# Minibinder substitutions against a bacterial DinB family protein

The target was a bacterial protein of the DinB family. Its site combined helices and loops, with aromatic and other nonpolar side chains alongside charged ones.

Target sequence: MTAQEHLVRLSDRNFQTLSQTVRAFPKDKLDWKPAPGSRSALDQLQEIATILEASGDMYKTYKLEFNPEDFGAWMERRQQYTDAEELLQMIEKVTASNNETIMGIPEEDLVKPFEMPWPGEFRVIDVLGYHPWNMAYHDAQINYIASMLETPGEE

Starting 93-residue minibinder: ELKEILEDFSEDVLGKVEDEKLKDVLEDVFDDLEDVADDYEDGDFDNDGELPKKISDVFFEALETGGLTEEQEKRLKKVYKNFMILIARYLLR

This is the structural model for those sequences.
């Protein structure tokens, strides 16, 4: 199994786990914030569904450009998506598209440097792993929000 | 916590800028951003998307009205980008 095949398997697994978490989550609490300054489940799903729109040509150049104007516009635009099943369909589509990108990268490129707009040493494989990581990270937070609501899983 | 991010960032930036005109403009920018951070932490925004918009408005007013050279504007745009990266990390935690 190649590293790319492993990342695709991980991405599909993490999407299925996220889907289970979201479908068990009480829909009338999707926008609830556990504390001032915290993030709702809805806010986190909106991020997962839309954040890769900023990728541009980064998988051709191995460089991510950060445009601060686009960040503000993205923060406003993503708020239109308020339905959990719609968001899951968007995330499913993004996961499939990201899997195609993963499988399209030459194996020898995985260890090449990837230039980020912030400090650190990144490789192509680190950036390809972002989407599955992001799903798992937010899946954990959404599960924690659900536990604060004392929501019985699928009831 | 947002105000602490701003205080640390502004001290670092102002400590490295020797251009007096750019420094004066940046001081005004950071004063205005402090007001934005106060409003945000007071709960005055309806949604988190307003914070990046308000930050952008402060930087663009300074670019439009600051009387800066093209080189000074490039440096101010770099400060804008670097601050918004910190804000993105804060908001997407």
């Amino acid at each position: 199994m190649t590293a790319q095949e492993h990342l695709v398997r991980l991405s599909d697994r993490n999407f299925q786990t996220l889907s289970q978490t979201v479908r068990a989550f009480p829909k009338d609490k999707l926008d609830w914030k556990p504390a001032p300054g915290s993030r709702s489940a809805l806010d986190q799903l909106q991020e997962i569904a839309t954040i890769l729109e900023a990728s541009g040509d980064m998988y051709k150049t191995y460089k991510l450009e950060f445009n601060p104007e686009d960040f503000g516009a993205w923060m406003e635009r993503r708020q239109q998506y308020t339905d959990a099943e719609e968001l899951l369909q968007m995330i499913e589509k993004v996961t499939a598209s990201n899997n195609e990108t993963i499988m399209g990268i030459p194996e020898e490129d995985l260890v090449k440097p990837f230039e980020m707009p912030w400090p650190g040493e990144f490789r192509v494989i680190d950036v390809l792993g972002y989407h599955p990581w992001n799903m798992a990270y937010h899946d954990a937070q959404i599960n924690y929000i659900a536990s604060m609501l004392e929501t019985p899983g699928e009831e | 916590e947002l105000k602490e991010i701003l205080e640390d960032f502004s001290e670092d930036v102002l400590g490295k800028v020797e251009d007096e005109k750019l420094k004066d403009v940046l001081e005004d920018v950071f004063d205005d951003l402090e007001d934005v951070a106060d409003d945000y932490e007071d709960g005055d925004f309806d949604n988190d998307g307003e914070l990046p918009k308000k930050i952008s408005d402060v930087f663009f007013e300074a670019l439009e009205t600051g009387g800066l050279t093209e080189e000074q504007e490039k440096r101010l745009k770099k400060v804008y980008k670097n601050f918004m990266i910190l804000i993105a990390r804060y908001l997407l935690r």

Nothing was measured in a lab: every structure and outcome here was computed. Each mutant was built on the running best, initially the starting design, and all substitutions were in the binder.

## 1. Asp48Thr, Leu92Glu

The predicted binding outcome for Asp48Thr with Leu92Glu was a loss against the running best. Leu92 had rested against target Glu47 and Trp74. Glu92 formed salt bridges with target Arg39 and Arg78 but put a negative charge beside Glu47, which may have outweighed them. Thr48 removed a like-charge pairing with target Asp43 but made little contact.

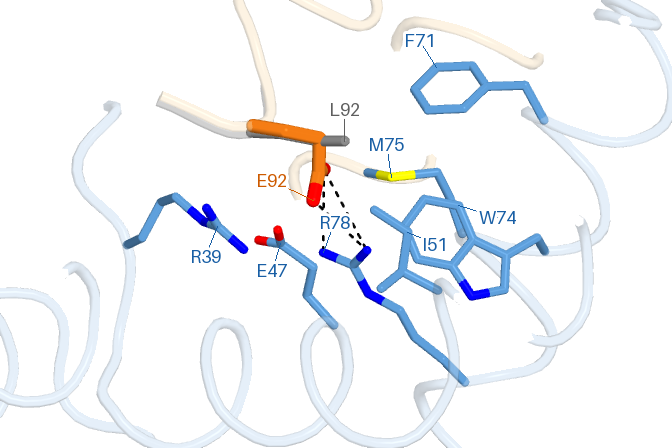
Leu92Glu, with the old side chain gray, the new one orange, and target residues including Arg39, Glu47, Trp74 and Arg78 blue. Only one of the repeated predictions is pictured each time, with dashes for its possible hydrogen bonds; the text counts only contacts that most of the models share.

## 2. Met84Tyr, Arg89Leu

The modelled affinity conferred by Met84Tyr and Arg89Leu trailed far behind that of the running best. In helix 4, Tyr84 kept methionine's contacts with target Phe66, Pro68 and Phe71 and hydrogen-bonded to the Pro68 backbone, while Leu89 stayed against target Trp118. Binder Pro52 and Phe60 lost contacts, so the rigid ring may have disturbed how helix 3 sat.

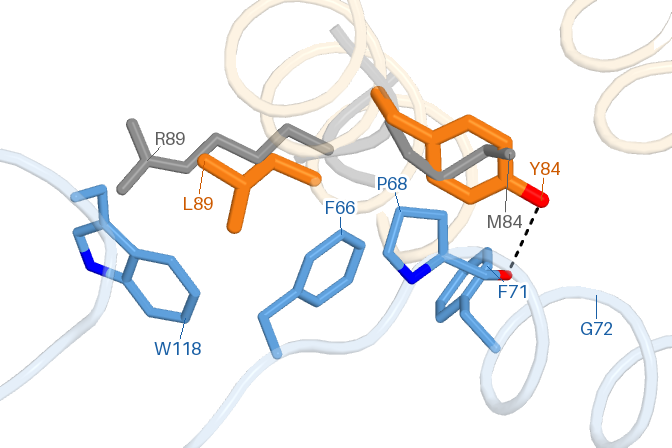
Met84Tyr and Arg89Leu with target Phe66, Pro68, Phe71 and Trp118.

## 3. Phe60Leu, Arg89Glu, Leu91Phe, Arg93Met

Given Phe60Leu, Arg89Glu, Leu91Phe and Arg93Met, the binder was expected to bind far worse. The pose shifted: position 60 left target Glu69, position 91 left target Phe71 and Met75, and position 93 lost its hydrogen bonds to target Gly37 and Arg39. Glu89 still met target Trp118. No single substitution could be blamed.

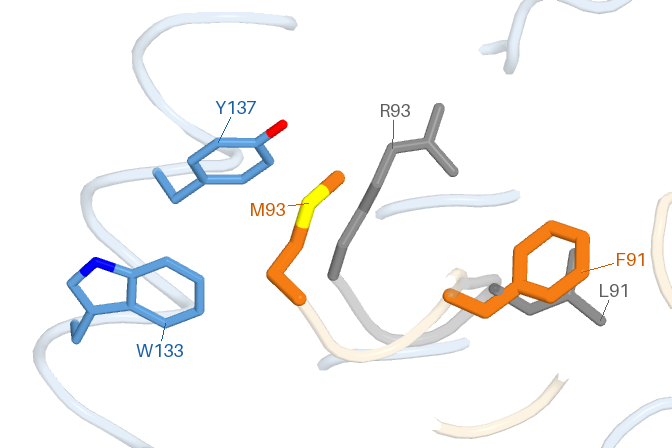
Arg93Met and Leu91Phe with target Trp133 and Tyr137, the old binder overlaid on the new pose.

## 4. Gly49Ser, Arg93Met

The predicted interaction of the Gly49Ser, Arg93Met mutant kept roughly the strength of the running best, which stayed in place. In helix 3, Ser49 reached target Met75, Glu76 and Gln79, which glycine had only grazed. This may have offset the hydrogen bonds lost with the terminal Arg93.

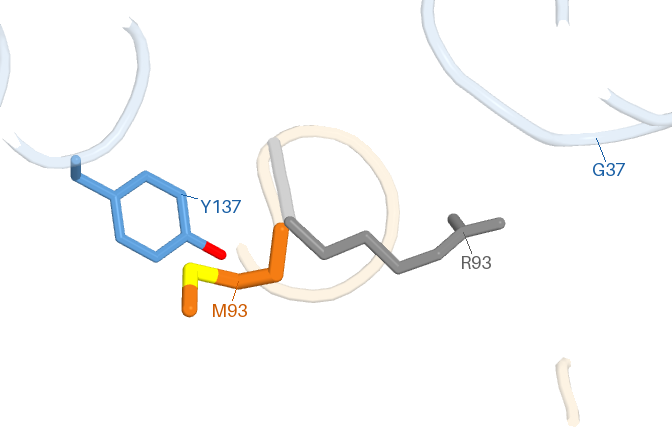
Arg93Met with target Gly37 and Tyr137.

## 5. Arg89Lys, Leu91Arg

For Arg89Lys with Leu91Arg, the computed binding outcome was a loss. Leu91 had lain against target Phe71 and Met75. Arg91 gave up Phe71 and formed a salt bridge with target Asp43, but was probably repelled by nearby target Arg39 and Arg78. Lys89 scarcely reached target Trp118.

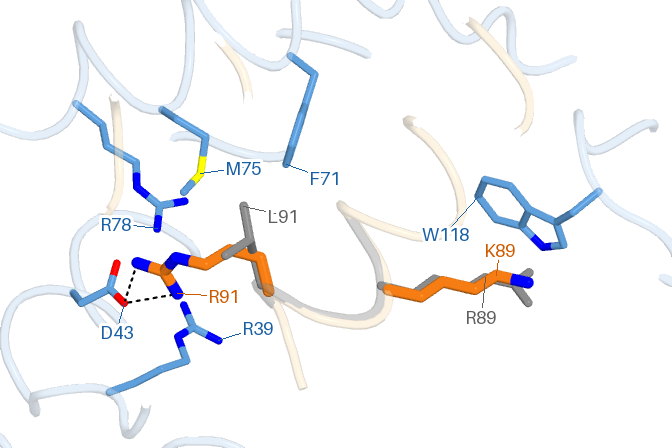
Leu91Arg and Arg89Lys with target Arg39, Asp43, Arg78 and Trp118.

## 6. Ser56Asn, Tyr80Gln

The predicted affinity conferred by Ser56Asn and Tyr80Gln exceeded that of the running best, and both were carried forward. Ser56 in helix 3 had lacked a stable contact, whereas Asn56 hydrogen-bonded to the backbone of target Pro68. Gln80 in helix 4 kept tyrosine's Pro68 contact and added a hydrogen bond to target Glu69. The amides apparently suited these polar groups, despite some packing lost elsewhere.

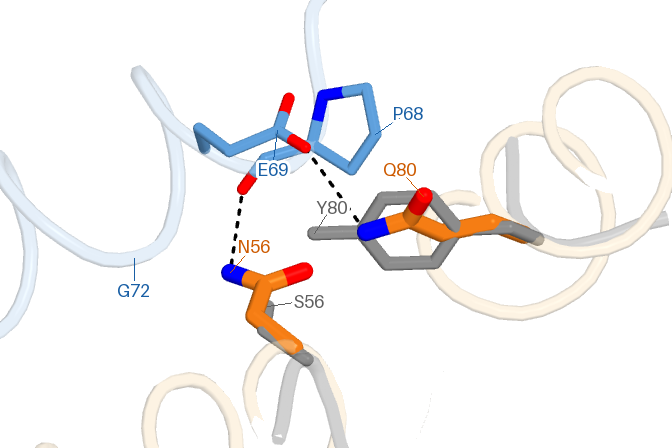
Tyr80Gln and Ser56Asn with target Pro68, Glu69 and Gly72.

## 7. Pro52Val, Arg89Phe

With Pro52Val and Arg89Phe, the binder was expected to bind better, and this mutant became the running best. Val52 retained proline's contacts with target Phe71 and Met75 and also touched Gly72. Phe89 settled against target Trp118, which Arg89 had no longer held steadily. Aromatic packing, removing a proline from helix 3, or both may have helped.

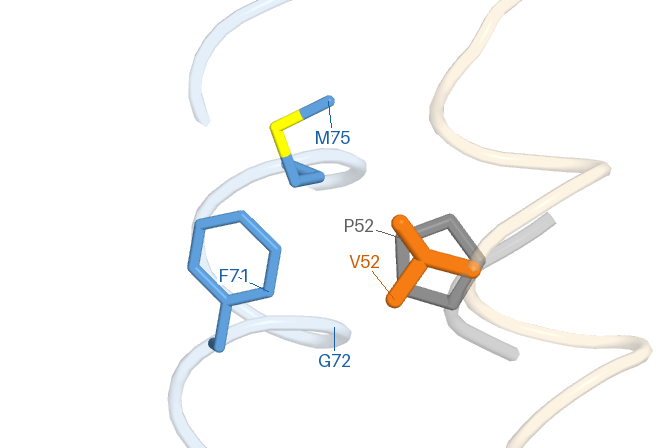
Pro52Val with target Phe71, Gly72 and Met75.

## 8. Asp39Asn, Gly49Ala, Ala88Met, Leu91Val

With Asp39Asn, Gly49Ala, Ala88Met and Leu91Val, the modelled interaction gained strength over the running best, and all were kept. Met88 extended alanine's contacts with target Phe66 and Phe71 to Trp118. Ala49 sat against target Met75 and Glu76, while Val91 exchanged a backbone hydrogen bond to target Arg39 for contact with Phe71 and Met75. Asn39 in helix 2 stayed off the interface, so fuller nonpolar packing was the likeliest explanation.

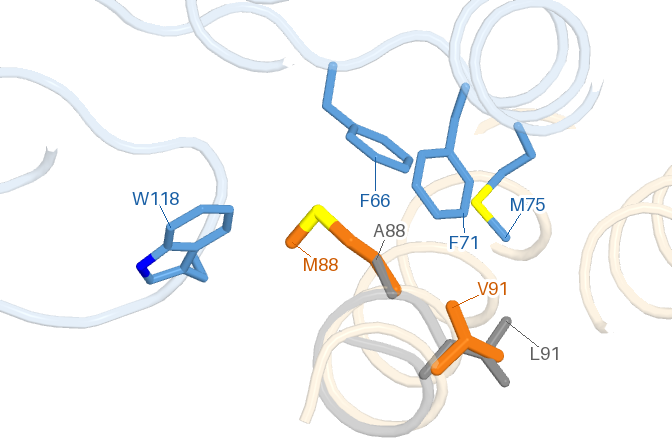
Ala88Met and Leu91Val with target Phe66, Phe71, Met75 and Trp118.

## 9. Ala49Glu, Arg93Tyr

The predicted binding outcome for Ala49Glu with Arg93Tyr was a large loss. The binder could not be placed reliably, leaving no new contacts to interpret. Glutamate may have fitted poorly where Ala49 had met target Met75 and Glu76, and tyrosine may have failed to replace arginine's bond to target Gly37.

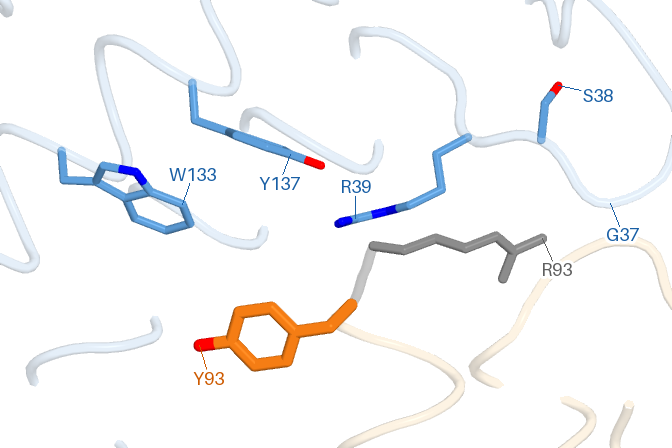
Arg93Tyr with target Gly37, Arg39, Trp133 and Tyr137.

## 10. Lys53Pro, Gln80Trp

The computed affinity with Lys53Pro and Gln80Trp trailed that of the running best. Trp80 touched target Pro68 and Glu69 but lost glutamine's hydrogen bond. Pro53 met target Glu76 more fully than lysine had, yet may have distorted helix 3, since binder Ala49 moved from target Met75 and Glu76 to Gln79.

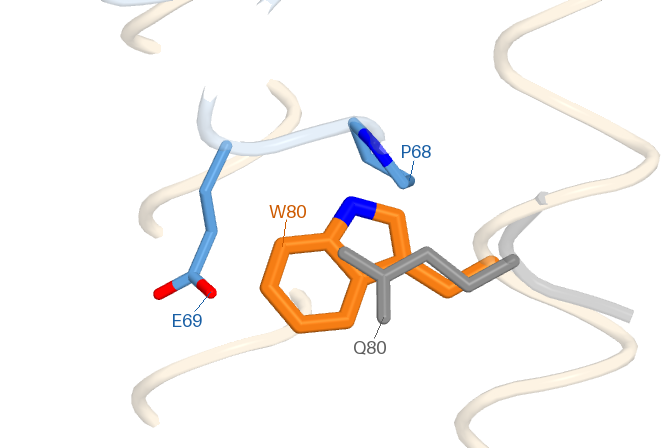
Gln80Trp with target Pro68 and Glu69.

## 11. Ala49Arg, Lys81Asp

Given Ala49Arg and Lys81Asp, the binder was predicted to bind far worse. No dependable arrangement of the complex emerged, so explanations remained tentative. Arginine may have been too long for alanine's place against target Met75 and Glu76, and aspartate too short to reproduce lysine's contact with target Pro68.

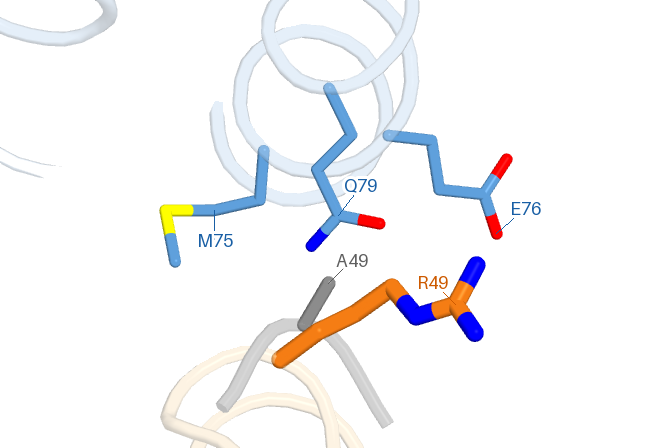
Ala49Arg with target Met75, Glu76 and Gln79.

## 12. Leu92Tyr, Arg93Lys

The modelled interaction of the Leu92Tyr, Arg93Lys mutant lost strength against the running best. Tyr92 hydrogen-bonded to target Arg78 but gave up leucine's contact with Trp74, and the Lys93 backbone bonded to target Gln141. Both positions lost their hydrogen bonds to the target loop carrying Gly37 and Arg39, which the new contacts apparently did not make up for.

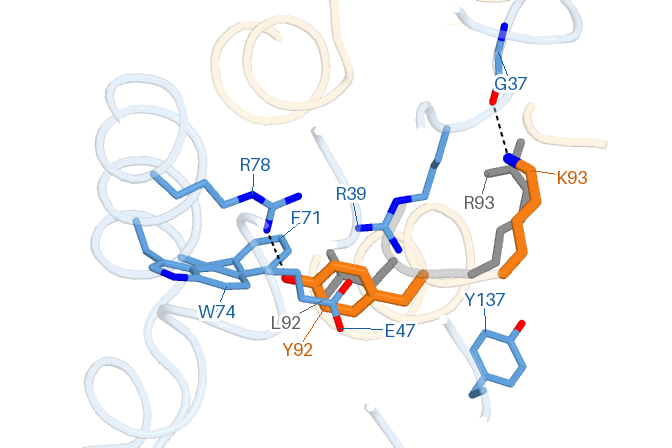
Leu92Tyr and Arg93Lys with target Gly37, Arg39, Glu47, Trp74 and Arg78.

## 13. Glu34Ser, Phe89Lys

The computed binding outcome for Glu34Ser with Phe89Lys was a wash, and neither was kept. Position 34 in helix 2 had no lasting target contact either way. Lys89 only brushed target Trp118, suggesting that phenylalanine's packing there was dispensable.

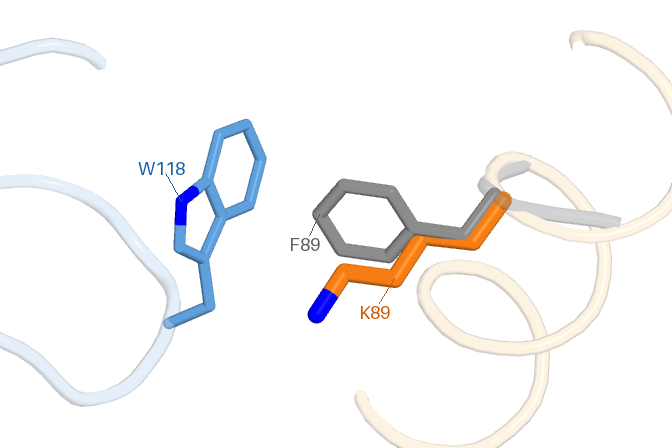
Phe89Lys with target Trp118.

## 14. Met84Tyr, Phe89Ala

The predicted affinity conferred by Met84Tyr and Phe89Ala fell far below that of the running best. Ala89 lost target Trp118. Tyr84 kept methionine's partners, but binder Asn56 and Gln80 lost their hydrogen bonds to target Pro68 and Glu69. As in mutant 2, the tyrosine may have unsettled neighbouring contacts.

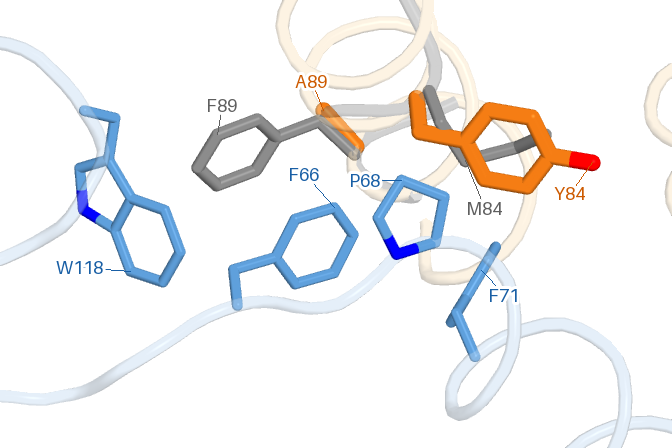
Met84Tyr and Phe89Ala with target Phe66, Pro68, Phe71 and Trp118.

## 15. Lys81Val, Arg93Lys

With Lys81Val and Arg93Lys, the binder was expected to bind worse. Val81 still touched target Pro68. Lys93 kept the backbone hydrogen bond to target Arg39 but lost the bond to Gly37, perhaps for want of arginine's reach. Binder Met88, Val91 and Leu92 also lost or changed aromatic partners.

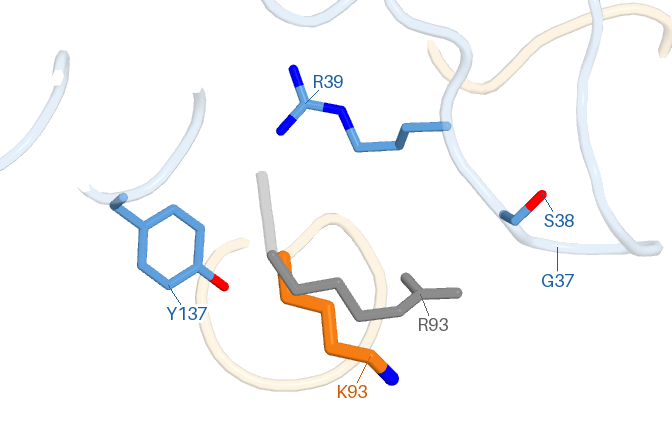
Arg93Lys with target Gly37, Ser38, Arg39 and Tyr137.

## 16. Ala49Tyr, Val52Met, Lys81Ile, Phe89Tyr

With Ala49Tyr, Val52Met, Lys81Ile and Phe89Tyr, the predicted interaction lost much strength against the running best. Tyr49 left target Glu76 and reached toward Arg39, Glu47 and Trp74. Met52 lost target Met75, Tyr89 moved from target Trp118 to Pro119, and Ile81 stayed on target Pro68. Added bulk on helix 3 may have reseated the binder, whose Asn47 and Gln80 lost their hydrogen bonds.

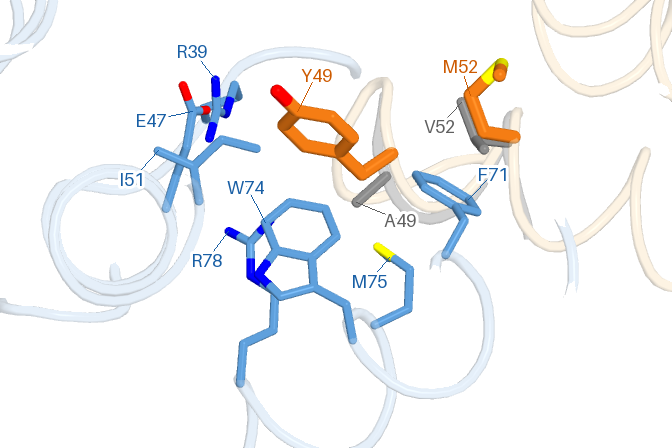
Ala49Tyr and Val52Met with target Arg39, Glu47, Phe71, Trp74 and Met75, the old binder overlaid on the new pose.

## 17. Asn47Ser, Asp48His, Asn56Gln, Phe89Tyr

The modelled binding outcome for Asn47Ser, Asp48His, Asn56Gln and Phe89Tyr was a large loss. His48 left the like-charge pairing with target Asp43 and hydrogen-bonded to target Gly37, Tyr89 bonded to target Trp118, and Gln56 kept the bond to target Pro68. However, Ser47, in a loop, lost the bond to target Gln79, and binder Gln80 lost its bond to target Glu69. These mixed changes did not explain the size of the loss.

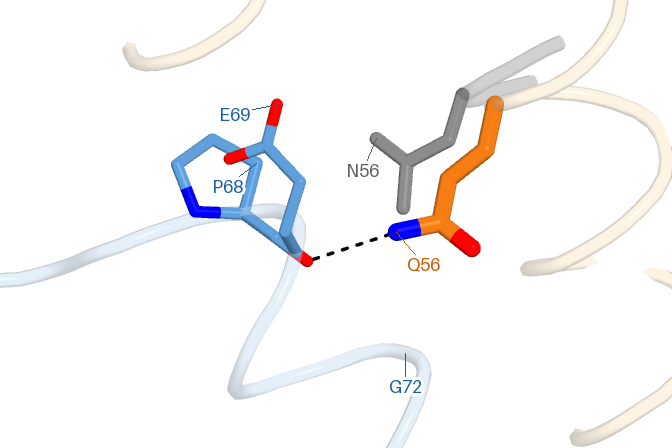
Asn56Gln with target Pro68, Glu69 and Gly72.

## Final design

Mutant 8 was the overall best, with a confidently modelled interface and far better predicted binding than the start. It carried Asp39Asn, Gly49Ala, Pro52Val, Ser56Asn, Tyr80Gln, Ala88Met, Arg89Phe and Leu91Val.

Final sequence: ELKEILEDFSEDVLGKVEDEKLKDVLEDVFDDLEDVADNYEDGDFDNDAELVKKINDVFFEALETGGLTEEQEKRLKKVQKNFMILIMFYVLR

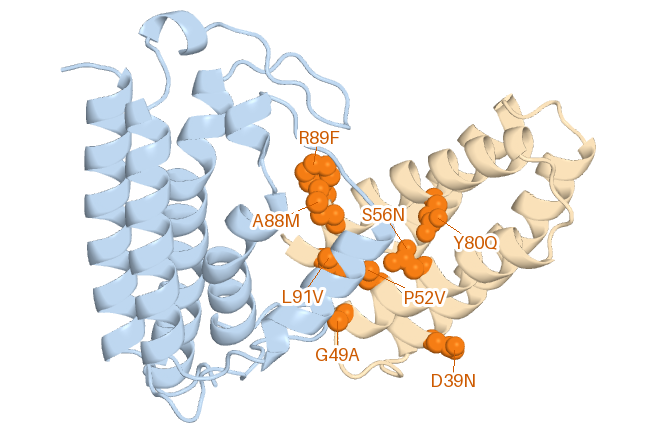
The final complex, with the target pale blue, the binder pale orange and the substituted side chains as orange spheres.

## What this target wants from a binder

The predictions favored nonpolar packing from helices 3 and 4, although substitutions always came in groups, so individual preferences were inferred. Binder Met84, Ile85 and Met88 together covered target Phe66, Phe71 and Trp118, while the compact Ala49, Val52 and Val91 gathered around target Met75. Position 89 appeared more tolerant.

Around that core, the predictions favored amides at binder positions 47, 56 and 80, hydrogen-bonding to target Gln79, the Pro68 backbone and Glu69 respectively. Binder Leu92 and Arg93 held the target loop at Gly37 and Arg39, though Met93 was tolerated alongside Ser49.

They disfavored mutants with bulky or charged residues at binder position 49, proline at 53, tryptophan at 80, tyrosine at 84, or replacements for Lys81 or Leu92. Charges at 91 or 92 near like charges on the target also accompanied weaker predicted binding, even when they formed salt bridges.